User: What is the target, and where does the binder sit?

Reply: It is an anti-anti-sigma regulatory factor from Gammaproteobacteria. The site is a largely helical, hydrophobic surface bordered by charged residues.

User: Here is the target: MIITSELSADGRQLTLFVEGRFDFDAHQGFRAAYEEYPQDLDYVVDLRGTHYLDSSALGMLLLLRDHAGGDKSKVRLINCTSDVRTILTISNFSQLFQLS

And the starting minibinder, our first baseline: NAFFERIERFAEEAEKVSPERRREARYEMRRVLRYLRKRGRPLTEEQKRLLAFISFGRRAEEELEEVLAEEAADIAAEQ

Modelled complex:
């Protein structure tokens, strides 16, 4: 499990990259990647390298959503595999995040 | 069927989880259900079963029963 992040050149977008299993063991690293950044950034989670996620991962995504402004801002989830997209769809997360 | 093959692969990964991690996953599922319900997007019973299966594997029925009992208590307390 590897979580890295990249701030855009203009300082307005933070992209988090999740590699491997997205489950509870990612909790500390996922939170550490964004927690010191301000609420009003454009937050993006790149899930290209993620092949598994569970309810703990869904919960972590909700924490990021709340950090980013809750119902007022849209966190983007990008590069989802068909497997991950299936989970996000059955959990109604496609209605809480911008999927691409 | 590719859908069920995906679901089974996730359930197999869930089987590798320690008891402590299962308790945390149960707590998180309860939190996810509450979050969606409060935003007018509750999961159906079938969606809850599928999410439990991907998160708990063989233990899904047992863990879901506890999650649903806790959710019912949450709903009652919110009234």
């Amino acid at each position: 499990m590897i979580i890295t992040s990249e701030l855009s050149a203009d300082g307005r977008q933070l992209t988090l990259f999740v590699e491997g299993r997205f489950d509870f063991d990612a909790h500390q690293g996922f939170r550490a990647a964004y927690e010191e950044y301000p609420q009003d950034l454009d937050y993006v989670v790149d899930l290209r390298g993620t092949h598994y996620l569970d309810s703990s991962a869904l919960g972590m995504l909700l924490l990021l959503r709340d950090h980013a402004g809750g119902d007022k801002s849209k966190v983007r989830l990008i590069n989802c595999t068909s497997d991950v997209r299936t989970i996000l769809t059955i959990s109604n997360f496609s209605q809480l995040f911008q999927l691409s | 069927n590719a859908f069920f093959e995906r679901i089974e692969r996730f359930a197999e990964e869930a089987e590798k989880v320690s008891p402590e991690r299962r308790r945390e996953a149960r707590y998180e599922m309860r939190r996810v259900l509450r979050y969606l319900r409060k935003r007018g997007r509750p999961l159906t019973e079938e969606q809850k079963r599928l999410l439990a299966f991907i998160s708990f594997g063989r233990r899904a029925e047992e863990e879901l029963e506890e999650v649903l009992a806790e959710e019912a208590a949450d709903i009652a307390a919110e009234q």

Reply: All structures and outcomes here are computed predictions about the interface, not measurements. Residues belong to the binder unless marked as the target's.

User: Is Arg6Gln/Glu28Arg/Arg31Pro/Leu43Met worth synthesizing for tighter binding?

Reply: No, predicted binding is far worse. Gln6 trades a salt bridge with target Asp83 for hydrogen bonds to target Ser82 and Thr86. Pro31 loses arginine's contacts with target Gly59 and Leu63, and may distort its helix.

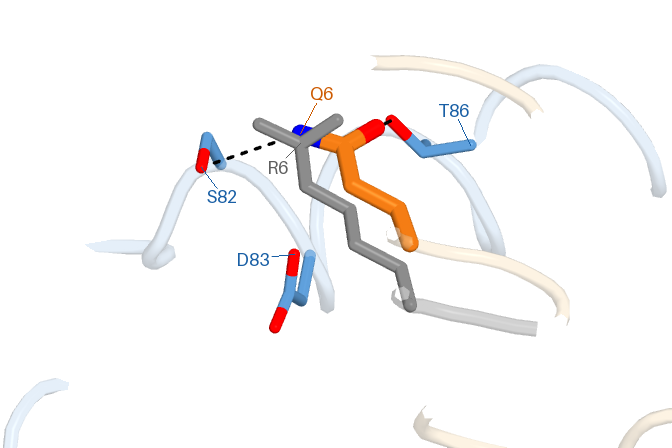
Arg6Gln beside target Ser82, Asp83 and Thr86, with the old side chain gray, the new orange and target residues blue. These views use one predicted model apiece and draw its polar contacts as dashes; the text follows the consensus of the predictions, so the two can differ.

User: Would Glu13Asp/Leu36Ala be worth keeping?

Reply: No, predicted binding declines sharply, with no reliable placement. Glu13 normally pairs with target Arg21, and Leu36 rests against target Leu96, which alanine may be too short to reach.

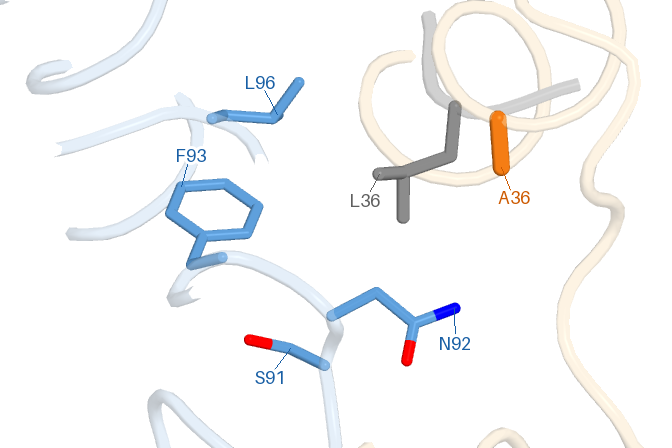
Leu36Ala overlaid on the baseline pose, near target Phe93 and Leu96.

User: Can I order Arg6Lys/Arg21Glu/Tyr35Phe/Leu51Arg without losing binding?

Reply: No, binding is expected to drop steeply, and the pose is uncertain. Phe35 lacks the hydroxyl for hydrogen bonding to target Arg65 and Asp66. Glu21 may repel target Asp25, and Arg51 brings charge toward hydrophobic target Leu58.

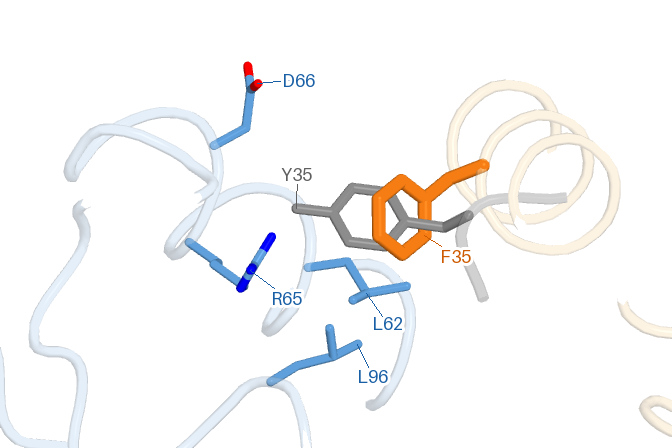
Tyr35Phe with target Leu62, Arg65, Asp66 and Leu96.

User: Would Arg21Tyr/Arg41Val/Ile54Lys/Glu62Val hold the target more firmly?

Reply: No, less firmly in the prediction. Tyr21 swaps the salt bridge with target Asp25 for a hydrogen bond. Val41 still touches target Gln95 but loses that hydrogen bond, while Lys54 sets a charged residue against target Ile87.

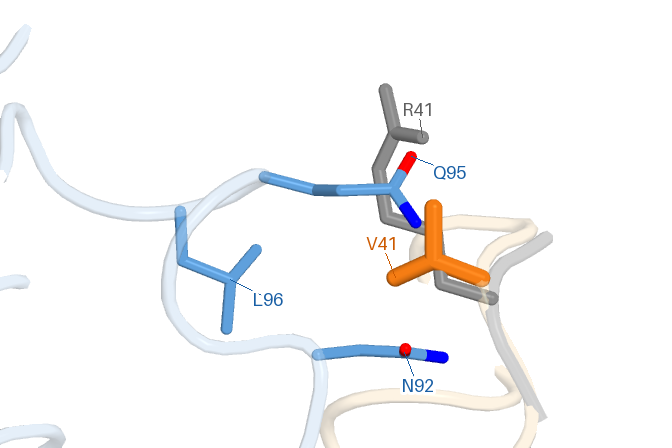
Arg41Val with target Asn92, Gln95 and Leu96.

User: True or false: Glu13Asp/Arg31Leu/Leu36Gln/Arg41Ser weakens predicted binding.

Reply: True, it is predicted to be much weaker. Asp13 keeps its salt bridge, but Leu31 and Ser41 only graze the target. Gln36 leaves target Leu96 for backbone hydrogen bonds to target Ser91 and Asn92, perhaps a poor exchange for hydrophobic packing.

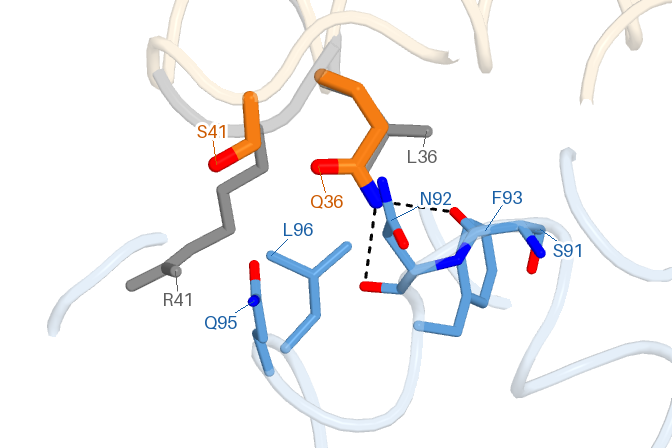
Leu36Gln/Arg41Ser with target Ser91, Asn92, Gln95 and Leu96.

User: Is Phe10Leu/Glu24Ile worth making for tighter binding?

Reply: Probably not; predicted binding looks unchanged, so the baseline stays. Leu10 loses target Tyr52 but keeps target Asp83 and Ile87, and Ile24 touches target Phe24 as glutamate does. Neither original side chain appears essential.

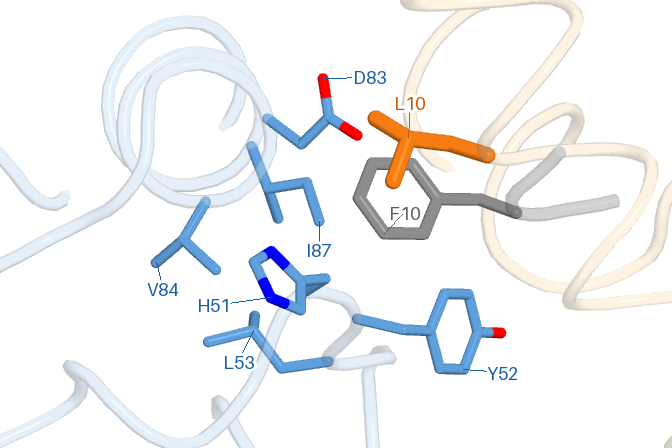
Phe10Leu with target Tyr52, Asp83 and Ile87.

User: If adopted, would Phe10Gln/Tyr35Val/Leu36Asn/Arg39Lys help?

Reply: No, predicted binding falls heavily, leaving no trustworthy pose. Tyr35 and Leu36 both cover target Leu96 in the baseline, and a short valine and polar asparagine probably cannot do the same.

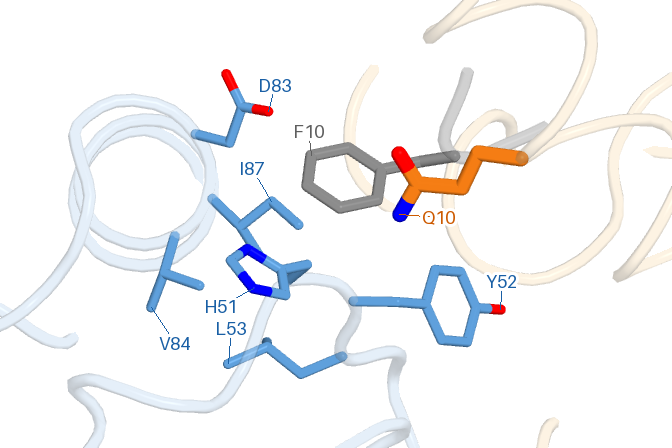
Phe10Gln overlaid on the baseline pose, near target Tyr52, Asp83 and Ile87.

User: Can I safely order Phe3His/Arg21Met/Leu43Phe/Leu51Ile?

Reply: Yes, predicted binding holds steady, though the baseline stays. Ile51 preserves hydrophobic contact with target Leu58 and adds target Ser55. His3 loses target Thr86 and Met21 gives up the salt bridge to target Asp25, without evident net cost.

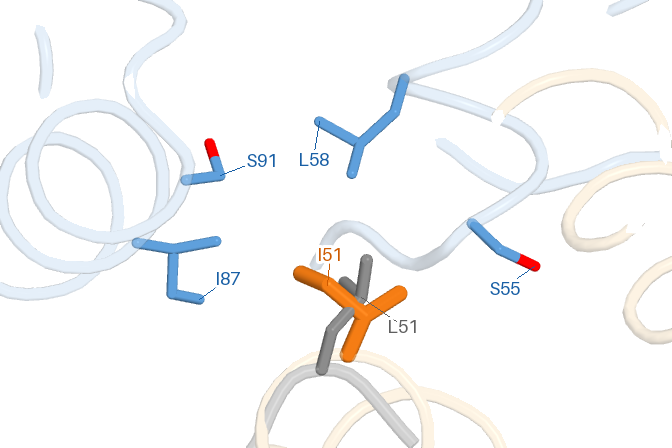
Leu51Ile with target Ser55, Leu58, Ile87 and Ser91.

User: Would Tyr35Leu/Arg41Gln give a firmer hold?

Reply: No, the predicted hold is far looser, and the placement doubtful. Leucine could pack on target Leu62, but cannot reproduce tyrosine's hydrogen bonds to target Arg65 and Asp66. Gln41, facing target Gln95 in place of arginine, may also contribute.

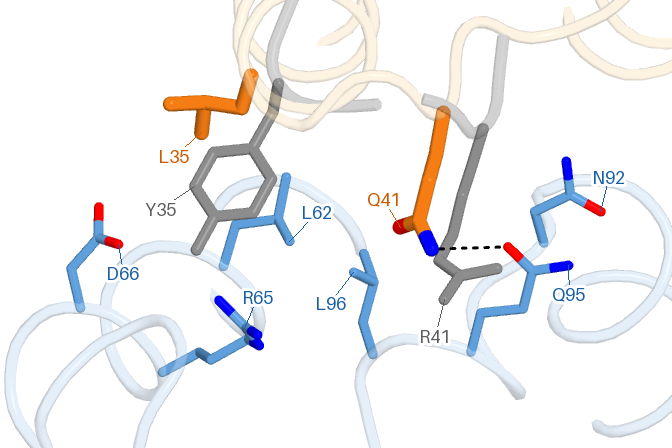
Tyr35Leu/Arg41Gln with target Leu62, Arg65, Asp66 and Gln95.

User: True or false: Arg21Met/Ala25Pro/Met29Glu/Ser55Glu is predicted to make a weaker binder.

Reply: True, far weaker by prediction, with no dependable pose. Ala25 and Ser55 both hydrogen-bond to target Ser55 in the baseline. Proline may bend the helix there, while the glutamates could crowd negative charge near target Asp54.

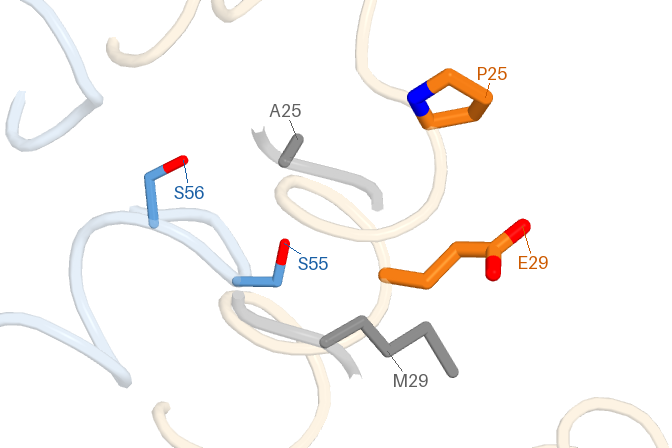
Ala25Pro/Met29Glu overlaid on the baseline pose, near target Ser55 and Ser56.

User: Does Ala25His/Leu43Phe merit synthesis?

Reply: No, it is predicted to bind worse. His25 loses alanine's backbone hydrogen bond to target Ser55, and Phe43 keeps target Ser91 but loses target Asn92. Phe43 also appears in an earlier neutral candidate, which suggests histidine's bulk is the problem.

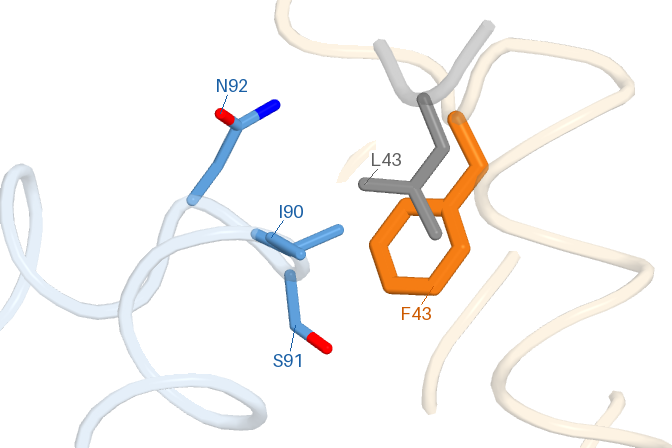
Leu43Phe with target Ile90, Ser91 and Asn92.

User: Would Ala14Met/Leu36Glu/Arg39Tyr/Ile54Gln be worth adopting?

Reply: No, predicted binding declines greatly, and no convincing pose emerges. Tyr39 cannot form arginine's salt bridge with target Asp71. Glu36 and Gln54 put polar groups where the baseline meets hydrophobic target Leu96 and Ile87.

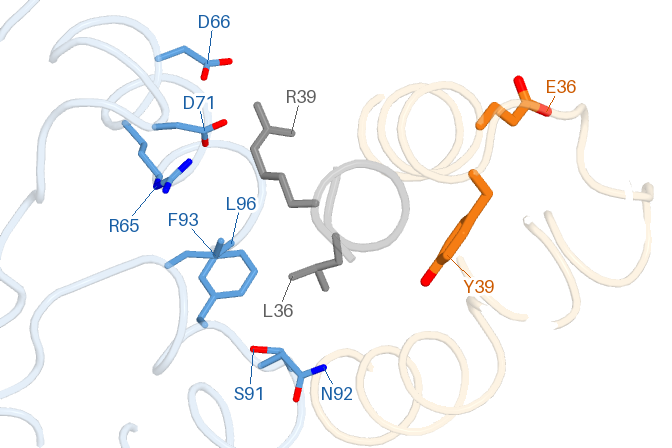
Arg39Tyr/Leu36Glu overlaid on the baseline pose, near target Asp71 and Leu96.

User: Can I order Glu28Asn/Arg41Leu without sacrificing binding?

Reply: Yes, predicted binding improves, and this becomes the baseline. Leu41, in a loop, loses the hydrogen bond to target Gln95 but keeps its backbone bond to target Asn92 and newly reaches target Leu96. Asn28 stays against target Ser56. Added hydrophobic packing is a plausible reason, though neither replacement is tested alone.

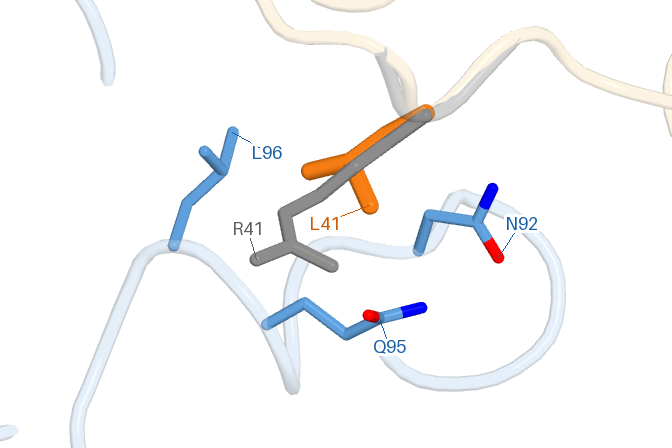
Arg41Leu with target Asn92, Gln95 and Leu96.

User: Would Ile54Val/Ser55Thr grip more firmly?

Reply: No, about as firmly in the prediction, so neither is carried forward. Val54 still meets target Ile87 and adds a backbone hydrogen bond to target Tyr52. Thr55 keeps its bond to the backbone of target Ser55 and also touches target Asp54. Meanwhile, Arg6 loses its salt bridge.

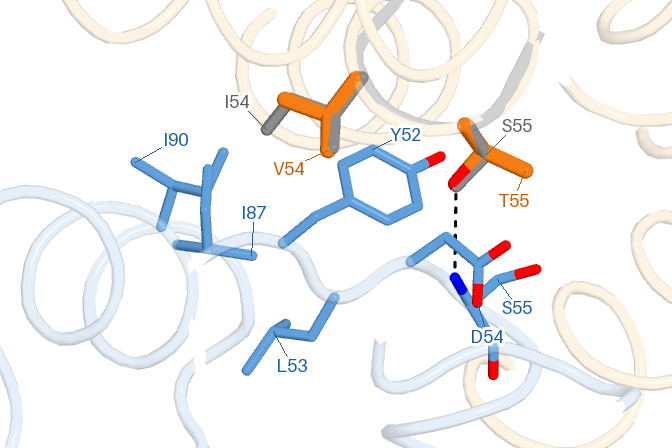
Ile54Val/Ser55Thr with target Tyr52, Asp54, Ser55 and Ile87.

User: True or false: Phe10Ala/Glu15Asp/Val17Ser/Ser55Thr is expected to weaken the binder.

Reply: False, it is predicted to bind more strongly and becomes the baseline. Ala10 retains only target Tyr52, but Phe3 now packs against target Asp83 and Ile87, perhaps using the vacated space. Thr55 touches target Asp54, and Lys16 gains a salt bridge to it, although Arg9 and Glu13 lose theirs. Asp15 and Ser17 make no lasting contact. No single replacement can take the credit.

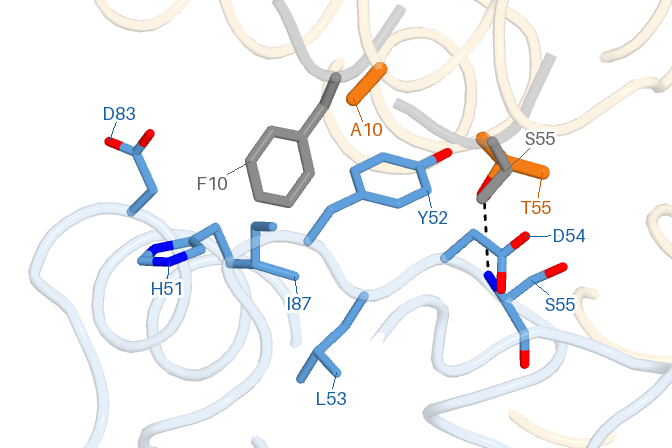
Phe10Ala/Ser55Thr with target Tyr52, Asp54, Ser55, Asp83 and Ile87.

User: Is Phe3Tyr/Ala11Val/Leu51Lys/Ile54Ser worth synthesizing?

Reply: No, it is predicted to bind far worse, and its pose is unresolved. Phe3 and Ile54 both cover target Ile87, and Leu51 meets target Leu58. Added hydroxyls and a charge likely suit these oily surfaces poorly.

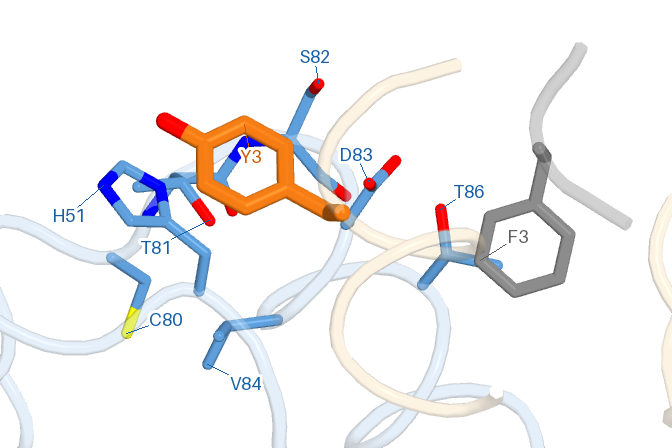
Phe3Tyr overlaid on the baseline pose, near target Asp83 and Thr86.

User: Would Ala11Asp/Leu41Pro be worth retaining?

Reply: No, predicted binding declines markedly. Pro41 keeps the backbone bond to target Asn92 but no longer reaches target Leu96. Asp11 loses alanine's light touch on target Tyr52, and the Lys16 salt bridge disappears.

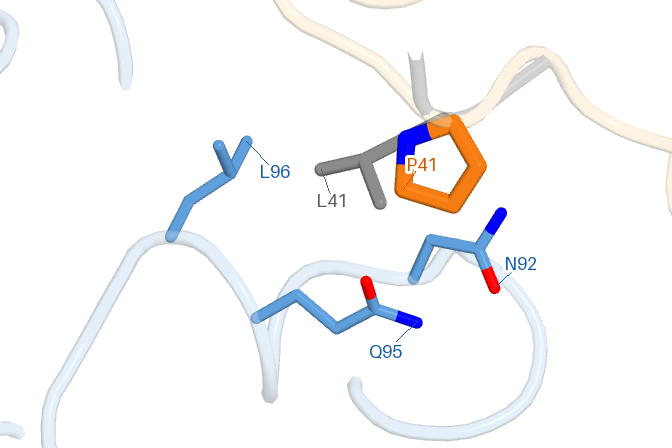
Leu41Pro with target Asn92, Gln95 and Leu96.

User: Can I order Phe3Met/Ala14Phe/Ile54Leu/Thr55His and preserve binding?

Reply: No, modelled binding drops a long way. His55 keeps threonine's contacts and Phe14 makes no stable ones. Met3 and Leu54 both lose target Ile87 despite remaining hydrophobic, suggesting that shape matters there. Lys16 again loses target Asp54.

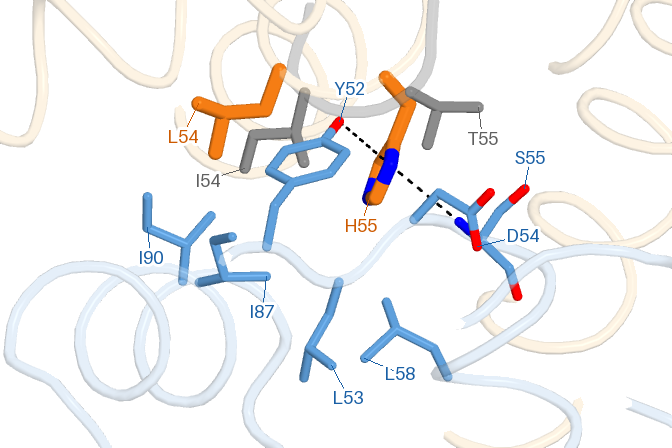
Ile54Leu/Thr55His with target Tyr52, Asp54, Ser55 and Ile87.

User: Which design comes out best overall?

Reply: The one carrying Phe10Ala/Glu15Asp/Val17Ser/Glu28Asn/Arg41Leu/Ser55Thr, which is predicted to outperform the start and has a confidently modelled interface: NAFFERIERAAEEADKSSPERRREARYNMRRVLRYLRKRGLPLTEEQKRLLAFITFGRRAEEELEEVLAEEAADIAAEQ

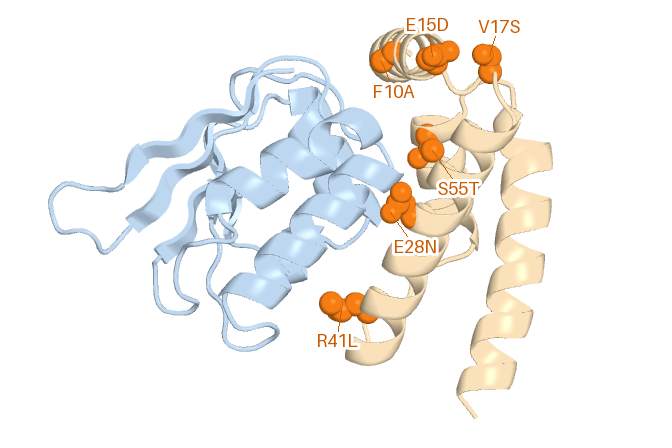
The final complex, with the target pale blue, the binder pale orange and changed side chains as orange spheres.

User: What does this target want from a binder?

Reply: The predictions favor broad hydrophobic coverage: Val32 and Leu51 on target Leu58, Leu36 and Leu41 on target Leu96, Leu50 on target Ile90, and Phe3 and Ile54 on target Ile87. Tyr35 appears especially well suited, packing on target Leu62 and Leu96 while hydrogen-bonding to target Arg65 and Asp66.

Near target Ser55, they favor small residues such as Ala25 and Thr55, with Asn28 bonding to target Ser56. At the rim, Arg6, Lys16 and Arg39 complement target Asp83, Asp54 and Asp71. Position 10 needs no ring, and positions 51 and 54 appear to tolerate isoleucine and valine, respectively.

They disfavor replacing Tyr35, shrinking Leu36, putting polar or charged residues at 36, 51 or 54, adding bulk at 25, and placing proline at 25, 31 or 41. Every candidate combines replacements, so these preferences remain inferences.